# Mutations in an antibody Fv directed at a HigA antidote protein

The target is a bacterial HigA family addiction module antidote protein, or possibly one domain of it.

Target sequence: MEMYDPPSPGEFINTVYLEPAGLSYIDCAQSLGLPPSTLEQILDGSQSITPELAEKLSHGLGSSPESWLRMQEVYDAWQRRISVAGNVVK

Starting Fv: VH: EVHLVESGGGLVQPGRSLRLSCAASGFTFSDYDMHWVRQAPGKGLEWVSDISSDGSSTGYADSVKGRFTVSRDNAKNSLYLQMNSLRGEDTAIYYCAKMESFPDYDDDDDGDVWGQGTTVTVSS VL: DIQMTQSPILLSASVGDRVTITCRASQSILKMANWYQQRTNGSPRLLIYAASQLESGVPSRFSGSGSGTDFTLTINSLQPDDEADYYCQQLVPFLPTTFGAGTRLEIK

Co-folded model of the target and the binder:
Amino acid sequence: MEMYDPPSPGEFINTVYLEPAGLSYIDCAQSLGLPPSTLEQILDGSQSITPELAEKLSHGLGSSPESWLRMQEVYDAWQRRISVAGNVVK
Amino acid sequence: EVHLVESGGGLVQPGRSLRLSCAASGFTFSDYDMHWVRQAPGKGLEWVSDISSDGSSTGYADSVKGRFTVSRDNAKNSLYLQMNSLRGEDTAIYYCAKMESFPDYDDDDDGDVWGQGTTVTVSS
Amino acid sequence: DIQMTQSPILLSASVGDRVTITCRASQSILKMANWYQQRTNGSPRLLIYAASQLESGVPSRFSGSGSGTDFTLTINSLQPDDEADYYCQQLVPFLPTTFGAGTRLEIK
């Protein structure tokens, strides 16, 4: 069983953490100990969550590094599915 | 073949303690976050607590924070809820559950699993 | 905490009807909403996950829709065995999960 159209980690961070709090990605990156460009790439989906990034995200935003890595894994699986099938599902 | 079985419920006086257990079988327990959910008589479902797969992160509902402690023993495939300073409003059926935010490609066993529940009655 | 406001609280319908239960989240939860069925004296049973995905073994007359804050469970061609309580749930990672207050579906 597979998840349909899951959020990227970046979409999740933006919608659940940044938007409700009115936080800029620059301020968030500073508190996470990340270059702003790295967080921007996470948010736009061009940077995958690595184990190192998962550690920093867990320390700053909560949960465990494993949970962050699983979110990335589920998203990557969806992306592979839509690229192979040739179907765009919204 | 996938099972969660709760135990340890009973009738207790306010202010006393109980420890609930949940035995897991039929899946790799250590791969999954686990949850406690309760349901007071005639009421809806209320999340109580969760614990990450390796036990490093825990969460609690405000109504139980400071009184309840969740733990797990992955070697024994077991989840626990220590309930201290029990109150009448803690009276409920307590369910142990495996709930996935992002179920993925796993086989048929990747979905939710809920136990049958164990009843806790706190009566003065 | 993210609140899930569910309506209606009580729904009465006949076999064969199409019924709709709605749920609103207090902030966007993307598609991270589930729907559960609970029959009298039963444990909760997952029907729909990720807002619209049918859990294995659930009849196709159940469907879910929505994204963001507004979510809907639809039961087409209502059957006698559908008499139950229904709950929406937000299961956003890293946040306390919450359930709607429930909808009792009665079959007349």

Every structure and effect described here is a prediction, and none rests on a binding measurement.

## The CDR loops and light-chain framework

The first mutant changes light leucine 30 to histidine in CDR-L1 and light tyrosine 49 to isoleucine in the framework (numbering is sequential along each chain). The starting Fv, its parent, has no reliable placement on the target, so its residues have no known partners. The pair is computed to be unfavorable. The mutant is also unplaced, and neither mutation can be singled out.

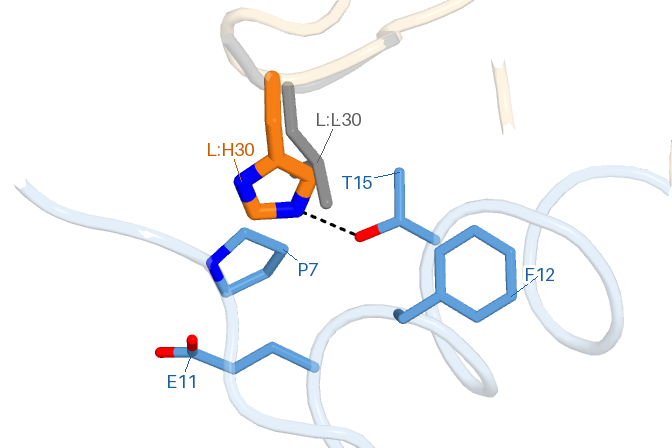
Light leucine 30 to histidine near target Pro7, Glu11, Phe12 and Thr15, with the old side chain gray, the new one orange and target residues blue. These views use one predicted model apiece and draw its polar contacts as dashes; the text goes by what most predictions agree on, which may be fewer bonds.

In CDR-L3, changing light leucine 95 to valine shortens a hydrophobic side chain. This is computed to be unfavorable, though with no dependable pose the loss cannot be traced to a contact.

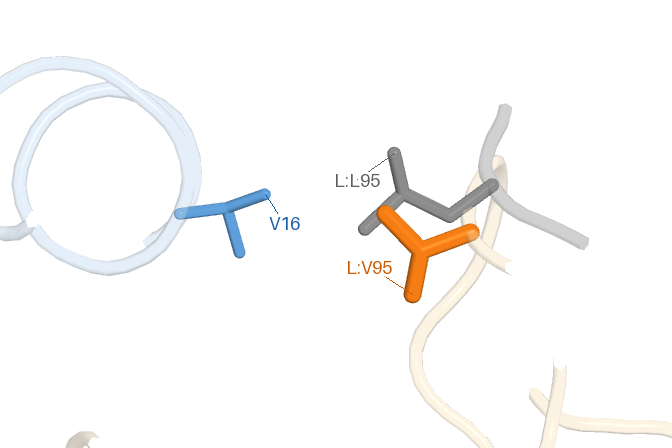
Light leucine 95 to valine, with target Val16.

Light lysine 31 to arginine keeps the positive charge in CDR-L1 but spreads it over a flat guanidinium group. The computed effect is about neutral. The binding mode stays undefined, and the parent is retained.

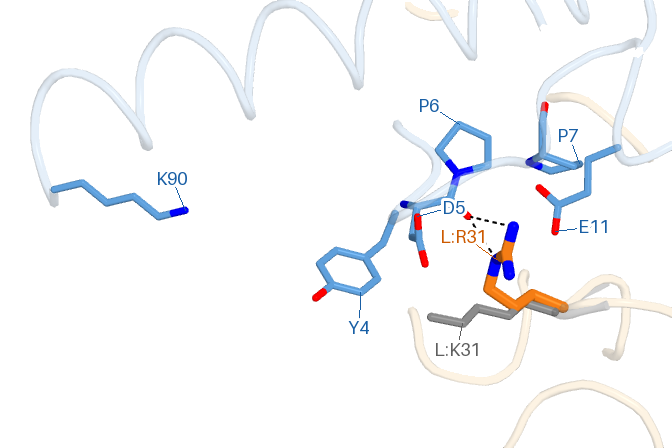
Light lysine 31 to arginine, with target Tyr4, Asp5, Pro6, Pro7, Glu11 and Lys90.

Another mutant combines light glutamine 27 to threonine in CDR-L1 with light alanine 50 to isoleucine in CDR-L2. Together they are computed to be unfavorable. Both introduce β-branched side chains, but their separate effects and contacts are unknown.

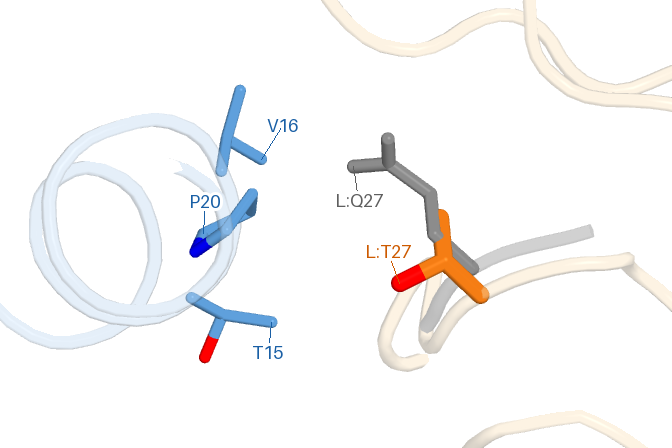
Light glutamine 27 to threonine, with target Thr15, Val16 and Pro20.

Heavy phenylalanine 102 to glutamate replaces a ring in CDR-H3 with an acid. The prediction is unfavorable. No contacts can be assigned, but the loop is already rich in aspartate and may be poorly served by more negative charge.

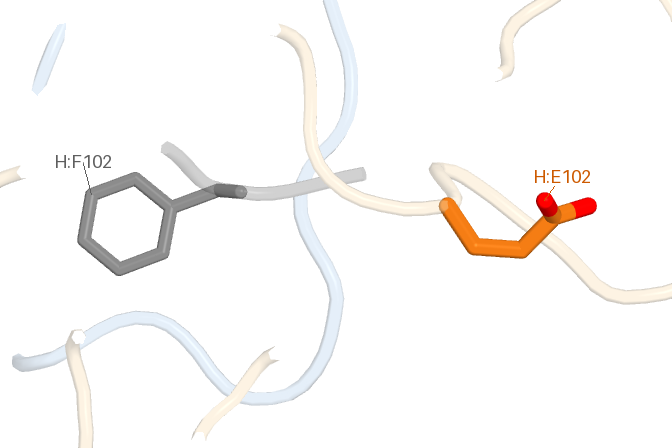
Heavy phenylalanine 102 to glutamate, with the parent superposed on the mutant and no target residue close enough to draw.

Light phenylalanine 94 to leucine keeps this CDR-L3 position hydrophobic while removing its ring. In this parent the mutation is computed to be unfavorable, with no trustworthy structure to show why.

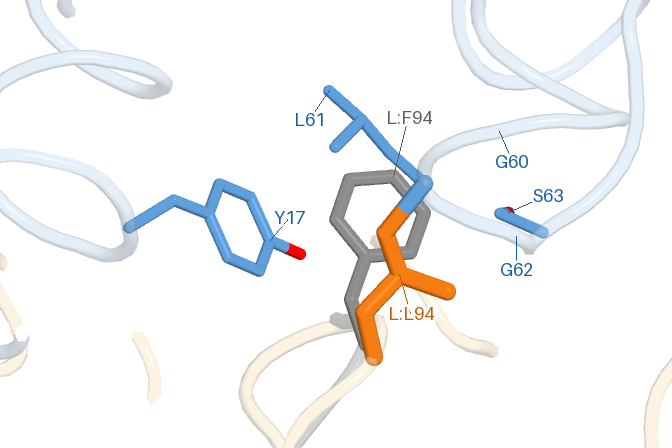
Light phenylalanine 94 to leucine, with the parent superposed on the mutant, near target Tyr17, Gly60, Leu61, Gly62 and Ser63.

In CDR-H1, heavy aspartate 33 to glutamate lengthens an acid by one methylene. Conservative as it is, the change is computed to be unfavorable, and the Fv still lacks a defined site.

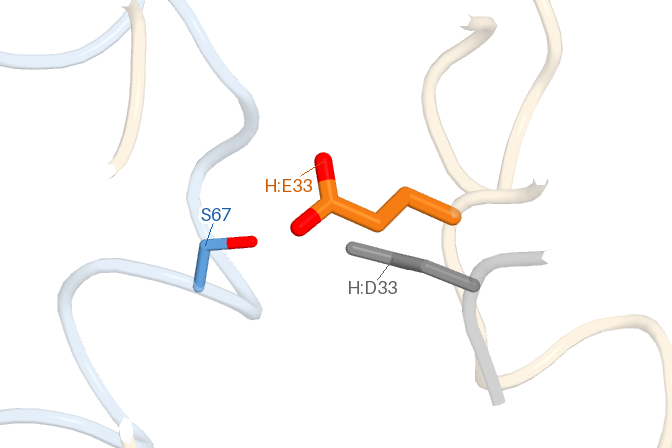
Heavy aspartate 33 to glutamate, with target Ser67.

Light phenylalanine 94 to tyrosine preserves the ring and adds a hydroxyl. This too is computed to be unfavorable. Neither substitution improves on Phe94 in the starting Fv, although the uncertain poses offer no explanation.

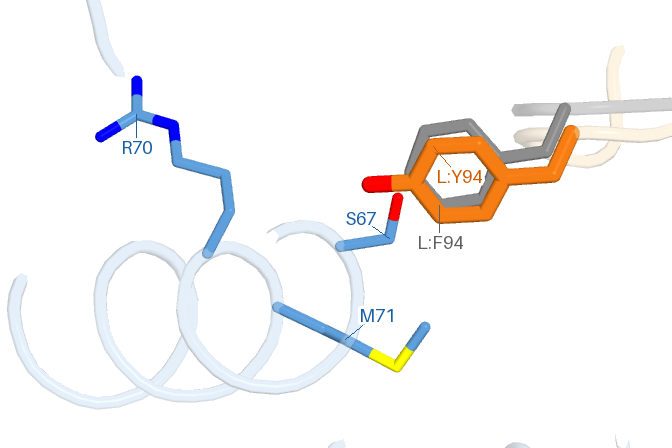
Light phenylalanine 94 to tyrosine, with the parent superposed on the mutant, near target Ser67, Arg70 and Met71.

Light glutamine 27 to tyrosine exchanges a flexible amide for a bulky ring. The computed result is unfavorable, again without interpretable contacts.

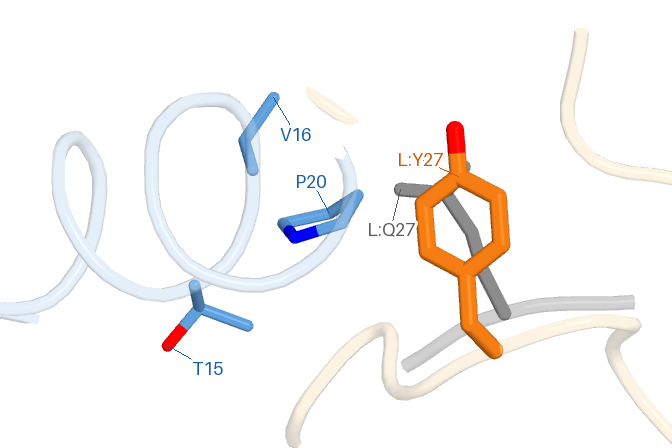
Light glutamine 27 to tyrosine, with target Thr15, Val16 and Pro20.

Heavy aspartate 104 to phenylalanine replaces a CDR-H3 acid, whose partners are unknown, with an aromatic group. It is computed to be strongly favorable, and the mutant becomes the parent. The Fv now takes a well-defined position, with heavy Phe104 lying against Glu66, Ser67 and Arg70 on a target helix. Although these residues are polar, glutamate and arginine have aliphatic stems that can support a ring. Removing a negative charge near target Glu66 may also help.

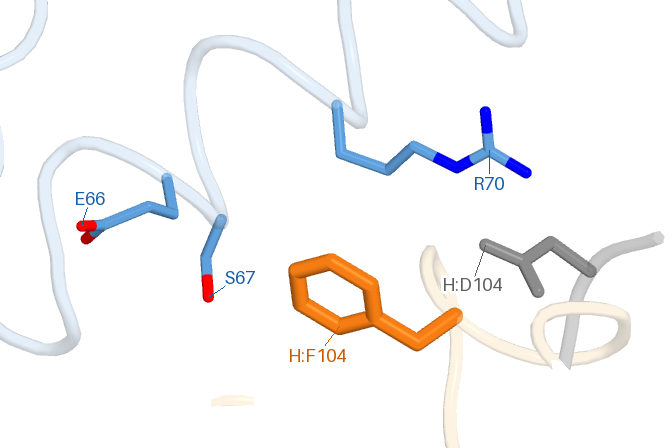
Heavy aspartate 104 to phenylalanine, with the parent superposed on the mutant, beside target Glu66, Ser67 and Arg70.

## CDR-L3, CDR-H3 and neighboring contacts

Light phenylalanine 94 to leucine is now made in the new parent, where the ring contacts target Phe12, Tyr17, Ser63, Trp68 and Met71. The mutation is computed to be strongly unfavorable. The defined pose is lost, which suggests that this parent relies on the larger side chain to fill a mostly hydrophobic site.

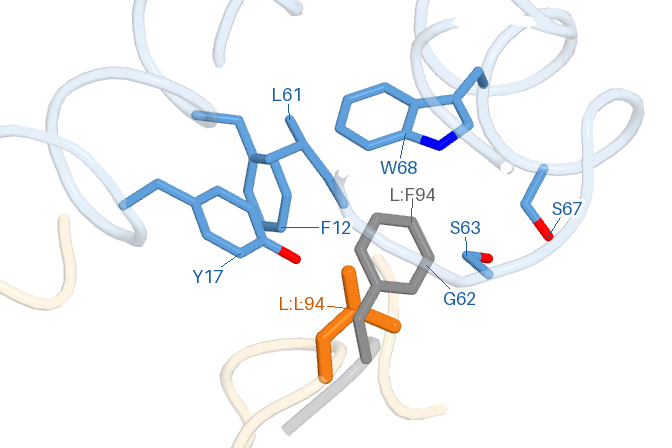
Light phenylalanine 94 to leucine, among target Phe12, Tyr17, Leu61, Gly62, Ser63, Ser67 and Trp68.

Heavy phenylalanine 104 to histidine is paired with light serine 28 to tyrosine in CDR-L1. The phenylalanine rests on target Glu66, Ser67 and Arg70, whereas the serine only grazes target Thr15. The combination is computed to be strongly unfavorable, and the Fv can no longer be placed reliably. A smaller, more polar ring may cover the helix poorly, or the tyrosine may crowd the interface; this mutant cannot separate the two.

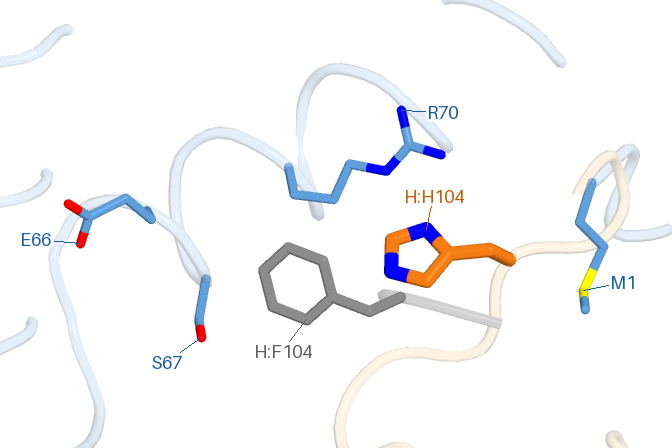
Heavy phenylalanine 104 to histidine, with the mutant superposed on the parent, near target Met1, Glu66, Ser67 and Arg70.

Heavy tyrosine 105 to leucine removes a CDR-H3 ring that lies against target Met1 and Met3. The computed effect is strongly unfavorable. Leucine keeps the Met3 contact and forms a backbone hydrogen bond to target Arg70, but no longer reaches Met1. Elsewhere, heavy Phe102 gains a contact with target Pro6 and light Ala50 with target Met3, while light Gln53 loses its hydrogen bonds to the backbone of target Glu2 and Tyr4. The broad ring probably holds the target's N-terminus better, and the added contacts do not compensate.

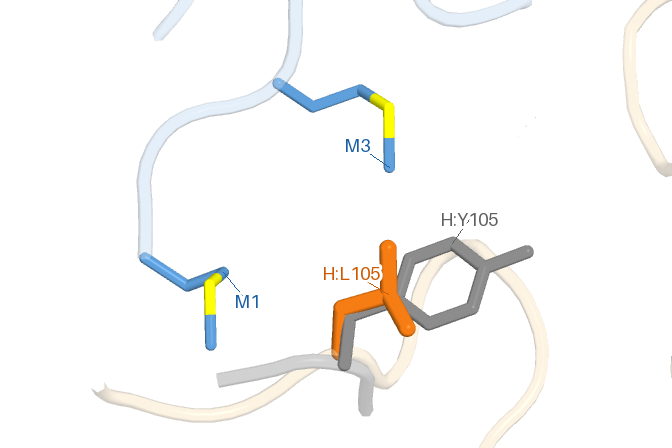
Heavy tyrosine 105 to leucine, with target Met1 and Met3.

## The light-chain loops and the surface around target Phe12

Light leucine 30 to lysine puts a charge on a residue that contacts target Pro7, Glu11, Phe12 and Thr15. This is computed to be strongly unfavorable, leaving no dependable pose. Although Glu11 offers an opposite charge, burying an ammonium group beside proline and phenylalanine probably costs more than any pairing could return.

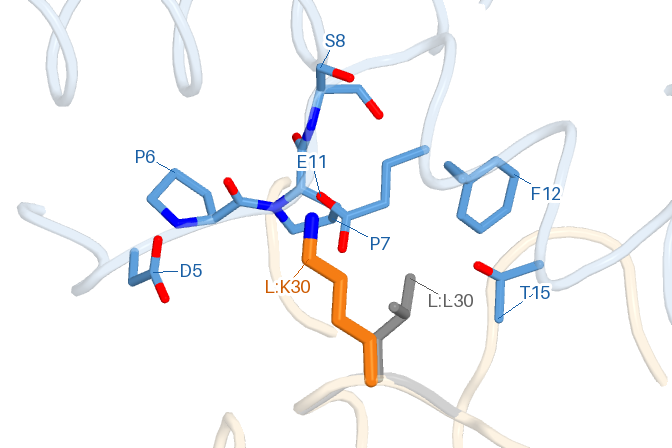
Light leucine 30 to lysine, with the mutant superposed on the parent, near target Asp5, Pro6, Pro7, Ser8, Glu11, Phe12 and Thr15.

Light leucine 30 to phenylalanine presents an aromatic ring to the same four target residues. The mutation is computed to be favorable and is carried forward. The ring contacts Pro7, Phe12 and Thr15 but not Glu11, and light Met32 now also reaches Pro7. Aromatic faces pack well on proline, and a preference for nonpolar surface would account for the lysine result as well. Light Gln53 again loses its two hydrogen bonds, so their loss alone is unlikely to explain the heavy Leu105 result.

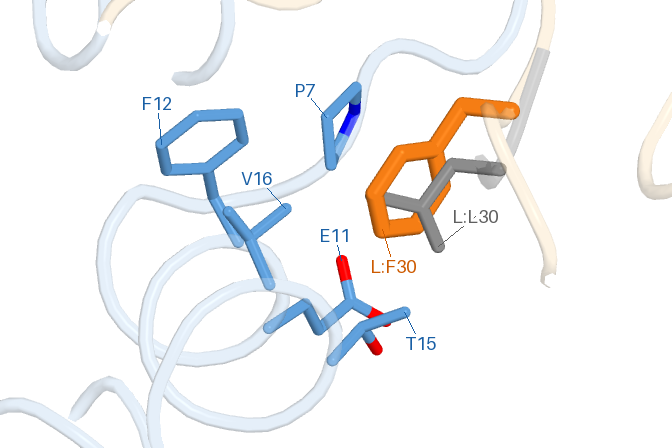
Light leucine 30 to phenylalanine, with target Pro7, Glu11, Phe12, Thr15 and Val16.

On this parent, light lysine 31 to arginine is combined with light phenylalanine 94 to leucine. The lysine only brushes target Tyr4 and Asp5, while the phenylalanine contacts target Phe12, Tyr17, Gly62, Ser63, Ser67, Trp68 and Met71. The pair is computed to be favorable, and both mutations are kept. Arg31 lies against Tyr4, a suitable partner for its flat guanidinium. Leu94 gains Leu61 and gives up Tyr17, Ser67 and Met71. Neither mutation helped alone in earlier parents, so neither can be given the credit. Light Phe30 or Arg31 may supply enough packing for the smaller residue to be accommodated, but the contacts do not settle this.

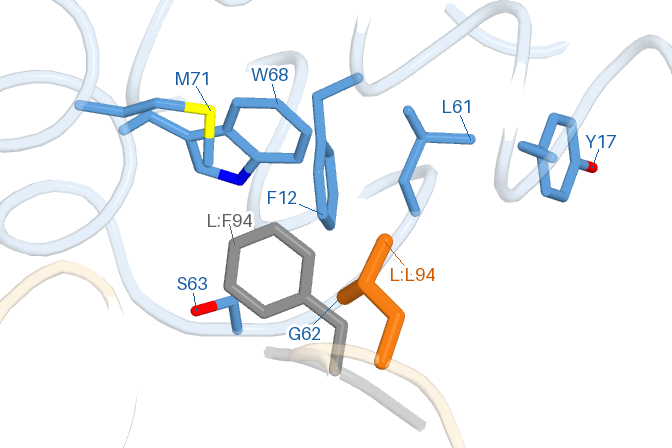
Light phenylalanine 94 to leucine, among target Phe12, Tyr17, Leu61, Gly62, Ser63, Trp68 and Met71.

## The assembled interface

This last mutant is the best design overall, computed to be far more favorable than the start and to have a well-defined interface. It carries heavy Phe104 and light Phe30, Arg31 and Leu94.

Final Fv: VH: EVHLVESGGGLVQPGRSLRLSCAASGFTFSDYDMHWVRQAPGKGLEWVSDISSDGSSTGYADSVKGRFTVSRDNAKNSLYLQMNSLRGEDTAIYYCAKMESFPFYDDDDDGDVWGQGTTVTVSS VL: DIQMTQSPILLSASVGDRVTITCRASQSIFRMANWYQQRTNGSPRLLIYAASQLESGVPSRFSGSGSGTDFTLTINSLQPDDEADYYCQQLVPLLPTTFGAGTRLEIK

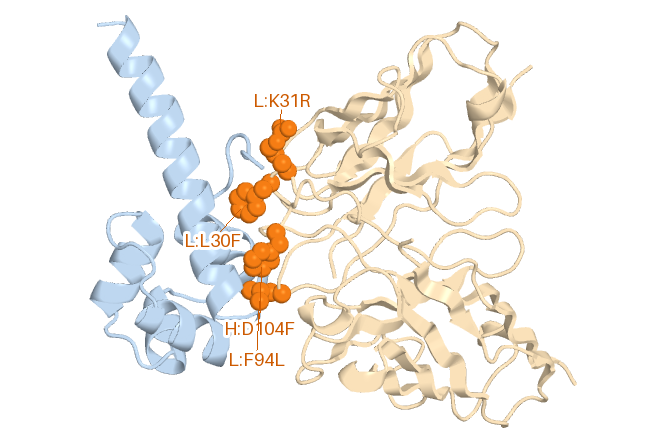
The final complex, with the target pale blue, the Fv pale orange and the mutated side chains as orange spheres.

The predictions favor a largely nonpolar binding surface, with a run of rings in CDR-H3. Heavy Phe104, the source of the one large gain, covers target Glu66, Ser67 and Arg70 alongside heavy Pro103. Heavy Phe102 spans target Met3, Pro6, Pro7, Met71 and Val74, and heavy Tyr105 rests on Met3.

The light chain surrounds target Phe12 with Phe30, Met32, Val92, Pro93 and Leu94. Position 30 does best with an aromatic side chain against target Pro7. Position 94 suits a hydrophobic one reaching target Trp68, with leucine succeeding only in the company of Phe30 and Arg31. At the margins, light Arg31 meets target Tyr4, light Leu95 covers target Val16, and light Gln27 hydrogen-bonds to the backbone of target Thr15.

The predictions disfavor acids at heavy 102 and 104, lysine at light 30, and trading the ring at heavy 105 for leucine. A charged target residue nearby is not reason enough to add a countercharge, and a mutation that fails in one parent may be tolerated once its neighbors change.